User: What surface does this antibody Fv cover on its target, a TfoX N-terminal domain-containing protein?

Target: MSMPRPDEEMKQFFAAVMPSDPHIHIRPMFGNLAGFINGNMFVGLYGQQIFIRLPEDERSRLVEQEGASLFSPMPGKPMKEYVTLPEQWRETPDTITTWIEQSLQWVSAMPEKIPAKKKPSTKKSKDV

Starting Fv: VH: QVQLVQSGAEVKKPGASVKVSCKASGYTSKFYVMNWMRQAPGQGLEWMGWIYALNSVTTYADKFQGRVTFTLDTSISTAYMELSRLRSDDTAVYYCARIDLGSKPDAYYWGQGTLVTVSS VL: DVVMTQSPLSLPVTLGQPASISCRSSQSLLHPFGNQALHWYLQKPGQSPQLLIYLASNRDSGVPDRFSGSGSGTDFTLKISRVEAEDVGVYYCMQHLDDRATFGQGTKLEIK

The two are predicted to dock like this:
């Protein structure tokens, strides 16, 4: 079993640092948590790691200057547009909230999760 | 360990609504997902959707969107599934199934099932 | 939604012999986190379904090691190395890649 899981304290911490924007949809994901805006993931909790989605310039700045790292749940395959926030920022939770808000603003401006072509929609809530 | 007890069997007429309850006992956390499934007689399992307990965010399978509502009453550790505008093909056993997040291993707890019969 | 196709739908097996059940999805179940979002359930006669295998290959607590799961992408297999009488029931695969899930049609395993 290799999937990390957050403990109760980390889940509570993640909930506490999330912006209060009512359009954010926090959902469970494989025992972890992820936040979505307009169908686009922008933030998540993966084990003890908080990750966010950011434009390249901001990602590079955080990685190079603040101790962030590429978010790579699969070894050697970092997820594009994501970084893991520095662990020491848990001592300054307002910093985490500020950067989650930066991600929210950027991702909110993206096309909704429909830039993929419309599929024949009703094909399949399948009855099993 | 969590145990789920569902409400008793129901008989309904077409066009009515049914509300099935699912009460949890034992240790509980705010970080769980309650799924609802059903199984028509002689048929396979069908996923209806889920509700996330922390913030009551729901996801409904497309087939049930607009007819089903999931709710929680955390003060009595009870989840509810309400299905409206019933048809005869809604006759099924309805199950709640709970997944506790972050537990080790991922723990799945199923209710005993609730038979809902829709007949004219 | 993702379509899950099981084969065979009926699986008569001699006690002590191996059994294999196939599950195919209409799209890849590989999550960007590296998980194969495919699960196996057994519904024994008269009982609620019970989880056997999660994330393609992990046995749930208490599941005998004669059960194993494998596969990736769109093709998955559940194997029972030696079928016992208590293994009778209907086996379902289920995908839960995103926030929506779907079940396969079920495979009825019975002793011939």
């Amino acid at each position: 079993m290799s999937m990390p899981r957050p403990d109760e304290e980390m889940k509570q911490f993640f909930a506490a640092v999330m912006p209060s924007d009512p359009h954010i949809h926090i959902r469970p994901m494989f025992g972890n948590l992820a936040g979505f805006i307009n169908g686009n993931m922008f933030v998540g909790l993966y084990g003890q790691q908080i990750f966010i989605r950011l434009p390249e310039d901001e990602r590079s700045r955080l990685v190079e200057q603040e101790g962030a790292s590429l978010f790579s749940p699969m070894p050697g395959k970092p997820m594009k547009e994501y970084v893991t926030l520095p662990e020491q920022w848990r001592e300054t939770p307002d910093t985490i909230t500020t950067w989650i808000e930066q991600s929210l603003q950027w991702v909110s401006a993206m096309p909704e999760k429909i830039p993929a072509k419309k599929k024949p929609s009703t094909k399949k809530s399948k009855d099993v | 360990q969590v145990q789920l007890v569902q409400s008793g069997a129901e008989v309904k007429k077409p066009g009515a609504s049914v509300k099935v309850s699912c009460k949890a006992s034992g240790y509980t956390s705010k970080f769980y997902v309650m799924n609802w499934m059903r199984q028509a007689p002689g048929q396979g399992l069908e996923w209806m959707g889920w509700i996330y307990a922390l913030n009551s965010v729901t996801t409904y399978a497309d087939k049930f969107q607009g007819r089903v509502t999931f709710t929680l009453d955390t003060s009595i550790s009870t989840a509810y599934m309400e299905l409206s505008r019933l048809r005869s093909d809604d006759t099924a056993v309805y199950y709640c199934a709970r997944i506790d997040l972050g537990s080790k291993p991922d723990a799945y707890y199923w209710g005993q099932g609730t038979l809902v019969t829709v007949s004219s | 939604d993702v379509v899950m196709t099981q084969s065979p739908l009926s699986l008569p097996v001699t006690l002590g012999q191996p059994a294999s059940i196939s599950c195919r999805s209409s799209q890849s179940l590989l999550h960007p986190f590296g998980n194969q979002a495919l699960h196996w359930y057994l519904q024994k006669p008269g009982q609620s379904p019970q989880l056997l295998i999660y994330l393609a290959s992990n046995r749930d607590s208490g599941v005998p090691d004669r059960f194993s799961g494998s596969g990736s992408g769109t093709d998955f297999t559940l194997k029972i190395s030696r079928v016992e009488a208590e293994d009778v029931g209907v086996y379902y695969c289920m995908q839960h890649l995103d926030d929506r899930a779907t079940f396969g049609q079920g495979t009825k395993l019975e002793i011939k």

Model: It covers a largely hydrophobic strand and loop from I26 to L33, flanked by helix residues E8, K11 and Q12 and a patch including Y46, F51, F71 and M79. The structures and all changes in binding come from computation, not experiment. Antibody residues are marked VH or VL, unmarked residues are the target's, and numbering is sequential along each chain.

User: What does F to L at position 33 of VL do?

Model: Computed binding goes down. VL F33 lies against M29, Y46, F51, F71 and their neighbors. Leucine may fill that patch less well in this sequence, but the mutant's placement is uncertain.

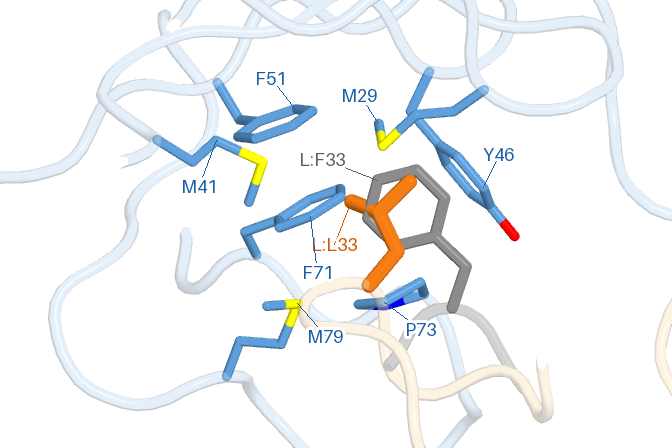
VL F to L at position 33, with the old side chain gray, the new one orange, and target residues including M29, Y46 and F71 blue. Dashes in these pictures mark polar contacts in a single prediction; some don't hold up in repeat predictions, and the text doesn't count them.

User: And L to N at position 101 and D to W at 106 in VH, with G to M at 34 in VL?

Model: The combination is predicted to impair binding. VH L101 touches P28 and hydrogen-bonds to K11 through its backbone, while the other replaced residues make little contact. Losing a hydrophobic side chain could matter, though no reliable structure confirms it.

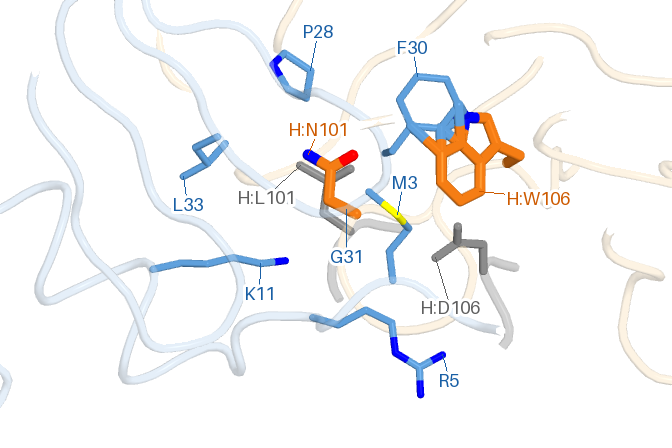
VH L to N at position 101 and D to W at 106, with K11, P28 and F30.

User: What about F to Q at position 31 and Y to D at 52 in VH, plus N to I at 35 in VL?

Model: That is computed to be unfavorable. VH F31 rests on the helix, VH Y52 on I26, P28 and L33, and VL N35 on M3. The new contacts are unclear, but exchanging rings for polar groups plausibly costs packing.

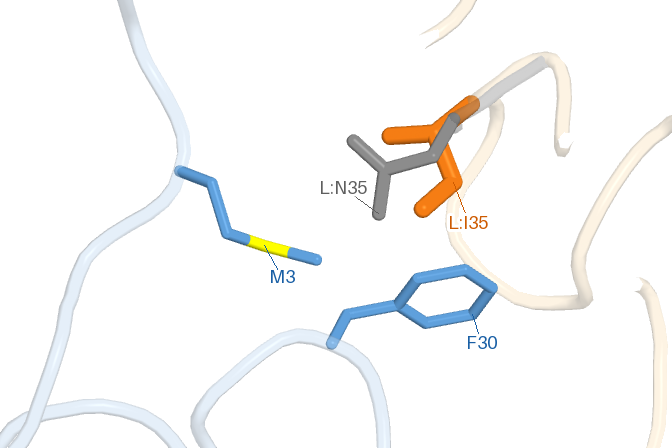
VL N to I at position 35, overlaid on the parent's pose, with M3 and F30.

User: F to M at position 31 in VH, with Y to F at 54 and L to V at 97 in VL?

Model: These are predicted to diminish binding. VL Y54 only grazes R5, and VL L97 grazes F30. Methionine may cover the helix less well than VH F31, but the mutant has no dependable model and the effects cannot be separated.

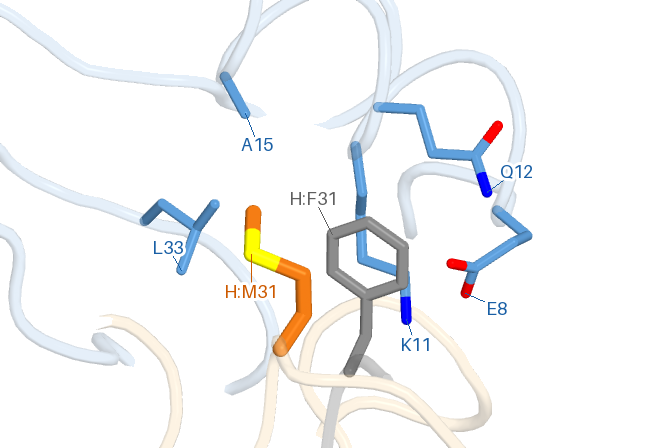
VH F to M at position 31, with E8, K11 and Q12.

User: N to G at position 55 in VH, with G to S at 34 in VL?

Model: Computed binding drops. The original residues just brush I26 and M74, respectively, and the mutant's pose is unresolved, so contacts offer no explanation. Adding or removing glycine might alter loop shape.

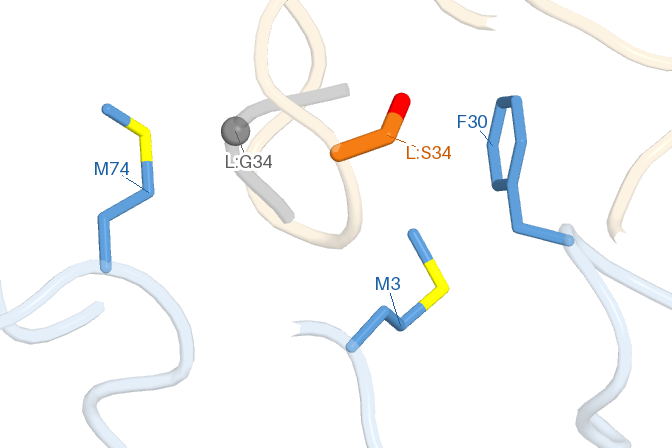
VL G to S at position 34, with M3, F30 and M74.

User: In VL, H to V at position 31, F to I at 33 and D to Q at 99?

Model: This mutant is computed to be unfavorable. It removes the VL H31 ring from M29 and F30, the VL F33 ring from its hydrophobic patch, and the charge pairing VL D99 with R27. Any could contribute, and the replacements cannot be placed reliably.

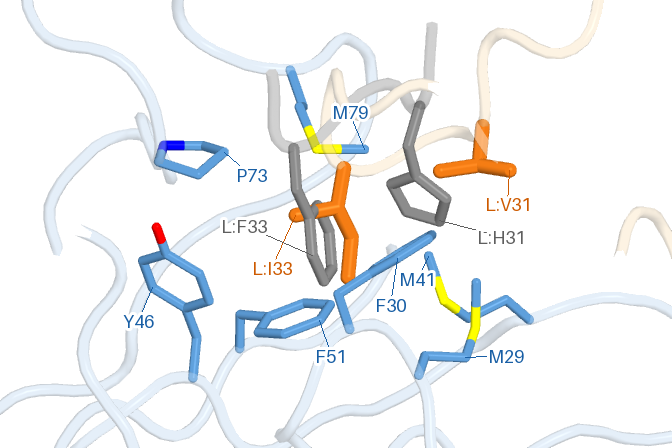
VL H to V at position 31 and F to I at 33, with M29, F30 and Y46.

User: How does Y to F at position 52 of VH fare?

Model: It is predicted to boost binding greatly, and this mutant becomes the parent sequence. VH F52 keeps the contacts with I26, P28 and L33 and adds R27. The pose shifts, bringing VH F31 and VH L101 against the target's L33. Only a hydroxyl is removed, suggesting that a polar tip suits this hydrophobic spot poorly.

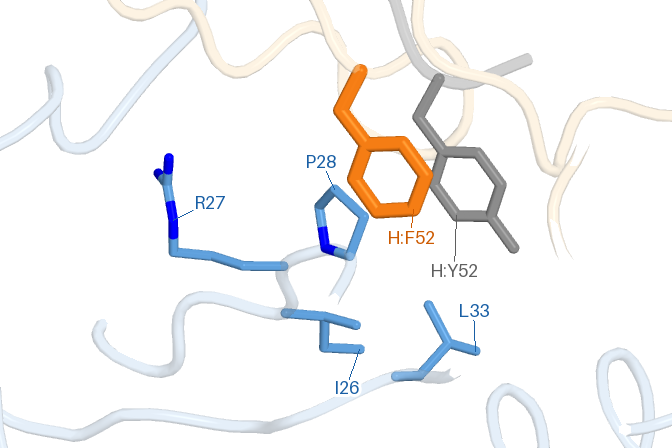
VH Y to F at position 52, with I26, R27, P28 and L33.

User: In VH, W to I at position 50 and G to I at 102?

Model: Computed binding goes down sharply. VH I50 loses tryptophan's contact with P28. VH I102 meets E8 and K11 but lacks glycine's backbone hydrogen bond to G31, and VH L101 leaves G31 as the pose shifts. New contacts elsewhere, including VH V57 with H25, apparently cannot compensate.

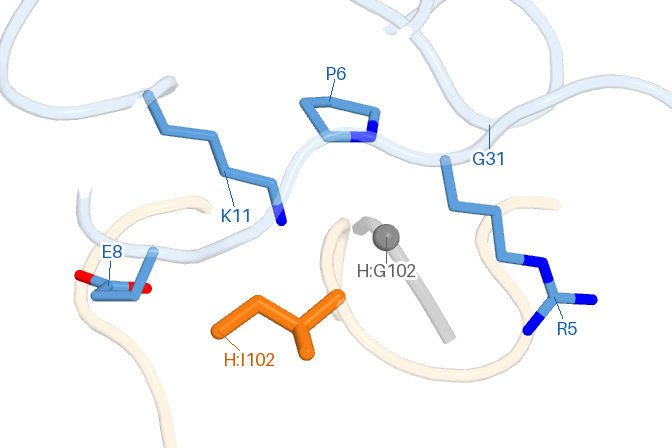
VH G to I at position 102, with E8, K11 and G31.

User: L to W at position 97 of VL?

Model: The mutation is predicted to impair binding. Either side chain only skims F30, so the extra bulk adds no packing, and the contacts leave the decline unexplained.

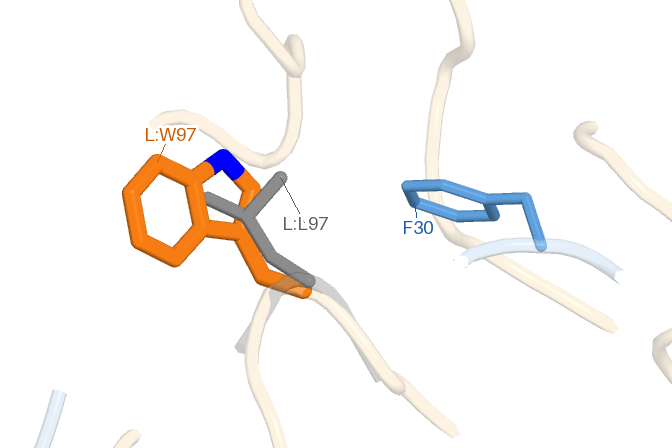
VL L to W at position 97, with F30.

User: What about N to F at position 55 and T to R at 59 in VH?

Model: The pair is computed to be strongly unfavorable. In the parent sequence, VH N55 hydrogen-bonds to the I26 backbone, which a phenylalanine side chain cannot do. VH T59 has no stable contact. The lost bond is a plausible cause, but the mutant's geometry is uncertain and arginine may contribute.

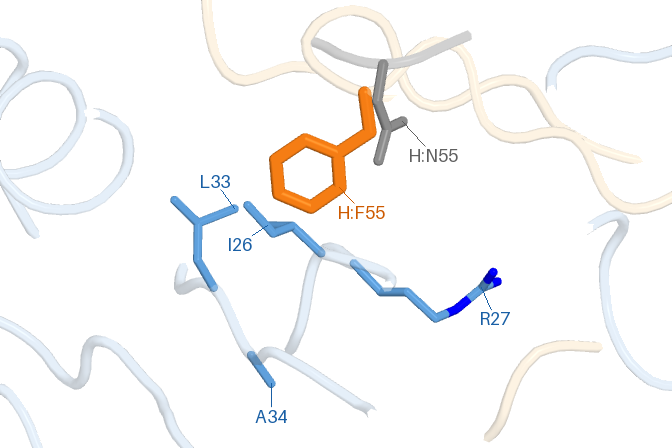
VH N to F at position 55, overlaid on the parent's pose, with I26, R27 and L33.

User: In VL, H to M at position 31 and N to Y at 35?

Model: They are predicted to diminish binding substantially. VL M31 keeps F30 but loses M29, while VL Y35 stays against M3 and adds a hydrogen bond to Y46. Elsewhere, VH S103 loses its backbone hydrogen bond to R5, and VL F33 leaves M3. The losses seem to outweigh the new bond.

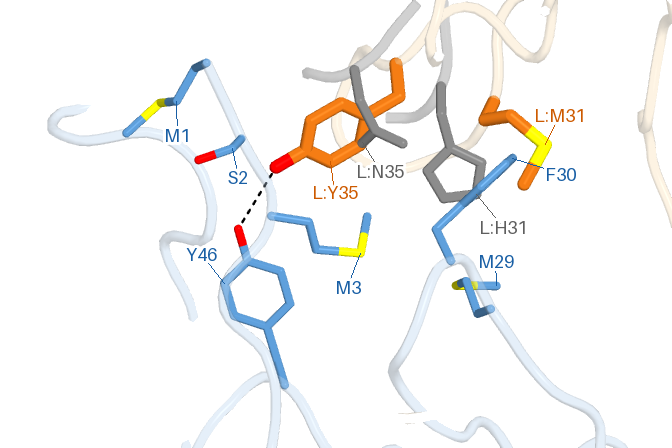
VL H to M at position 31 and N to Y at 35, with M3, M29, F30 and Y46.

User: V to D at position 57 in VH, with N to P at 35 and H to N at 96 in VL?

Model: Computed binding goes up, and all three enter the parent sequence. In a shifted pose, VH D57 forms a salt bridge with R27, where valine had no lasting contact. VL P35 retains M3, and VL N96, like histidine, hardly reaches F30. The charge pairing may help, but no mutant isolates it.

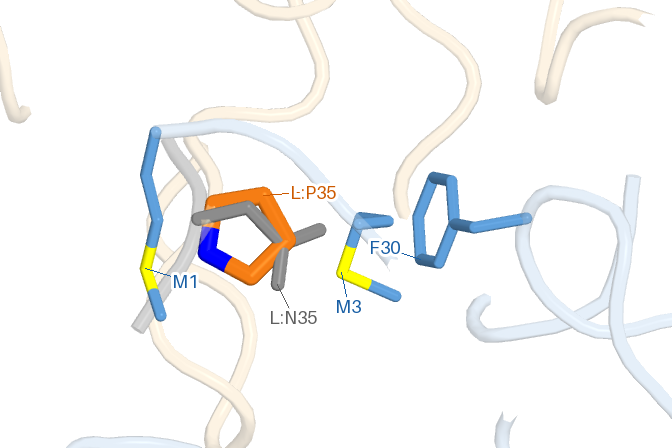
VL N to P at position 35, with M1, M3 and F30.

User: In VL, F to L at position 33 together with L to I at 55?

Model: Computed binding is essentially unchanged, so the parent sequence stays. VL L33 holds M3, M29, F71 and P73 but gives up M41, Y46, F51 and M79, and VL I55 loosens the contact with F30. The contacts do not explain this tolerance. Since leucine at VL 33 was unfavorable earlier, its effect probably depends on the surrounding sequence.

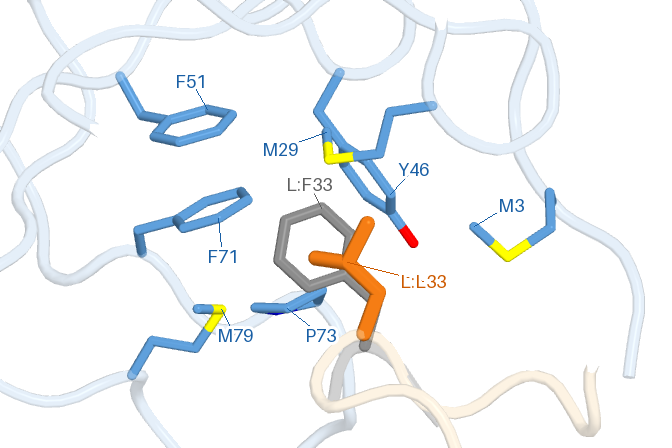
VL F to L at position 33, with M3, M29, F71 and P73.

User: L to Y at position 54 in VH, with P to F at 32 in VL?

Model: Together they are predicted to improve binding, and both are carried forward. VH Y54 keeps I26 and reaches A15. Where proline merely brushed M74, VL F32 settles against M29, M41 and M79, taking over the latter two from VL F33 as the pose shifts. Both rings plausibly cover more hydrophobic surface, though their separate shares are unknown.

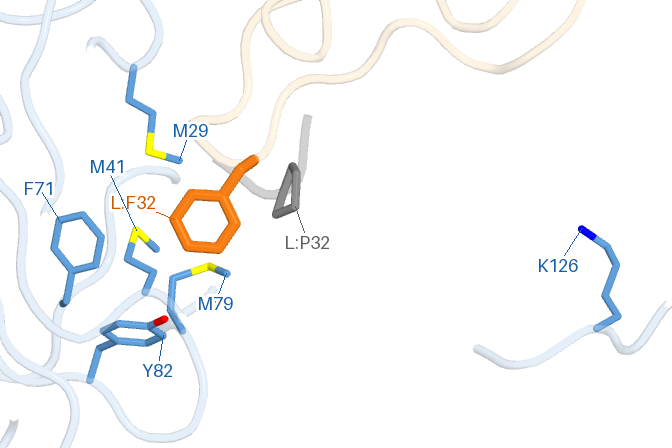
VL P to F at position 32, with M29, M41 and M79.

User: And D to I at position 99 of VL?

Model: Predicted binding holds about level, and the mutation is not kept. The salt bridge to R27 gives way to packing against the same arginine, which may offset the lost charge.

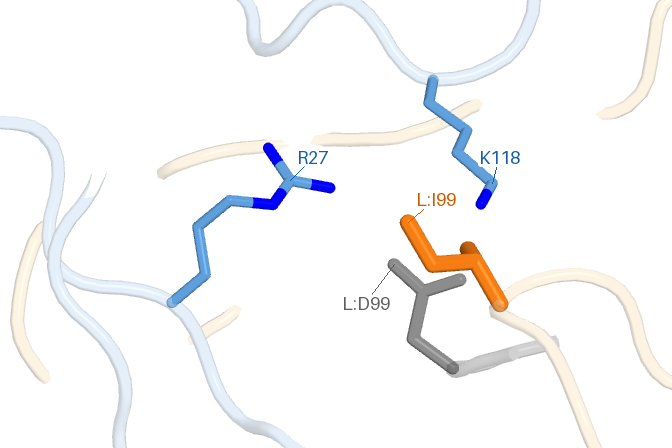
VL D to I at position 99, with R27 and K118.

User: Which sequence ranks best overall?

Model: This one, with computed binding far above the start: VH: QVQLVQSGAEVKKPGASVKVSCKASGYTSKFYVMNWMRQAPGQGLEWMGWIFAYNSDTTYADKFQGRVTFTLDTSISTAYMELSRLRSDDTAVYYCARIDLGSKPDAYYWGQGTLVTVSS VL: DVVMTQSPLSLPVTLGQPASISCRSSQSLLHFFGPQALHWYLQKPGQSPQLLIYLASNRDSGVPDRFSGSGSGTDFTLKISRVEAEDVGVYYCMQNLDDRATFGQGTKLEIK

Its VH carries Y to F at position 52, L to Y at 54 and V to D at 57. Its VL carries P to F at position 32, N to P at 35 and H to N at 96.

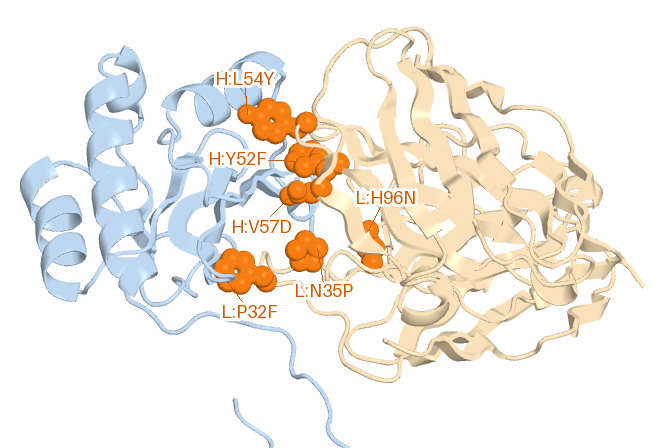
The whole final complex, target pale blue and binder pale orange, with side chains that differ from the start as orange spheres.

User: What does this target want from a binder?

Model: The predictions favor hydrophobic, mostly aromatic, cover from I26 to L33. Phenylalanine over tyrosine at VH 52 has the clearest support. VH W50 and VH L101 join it around P28, VH F31 and VH Y54 reach the helix, and VL H31, VL F32 and VL F33 surround M29.

They also favor keeping the hydrogen bonds from VH N55 to I26 and from the VH 101–103 backbone to K11, G31 and R5. Charge pairing with R27 looks less essential: VL 99 accepts isoleucine, and the VH D57 bridge is not among the final model's contacts.

Avoid tryptophan at VL 97. More tentatively, since these mutations came in groups, avoid bulk at VH 102, replacing VH N55, and removing the rings at VH 31, VH 50, VH 52 or VL 31.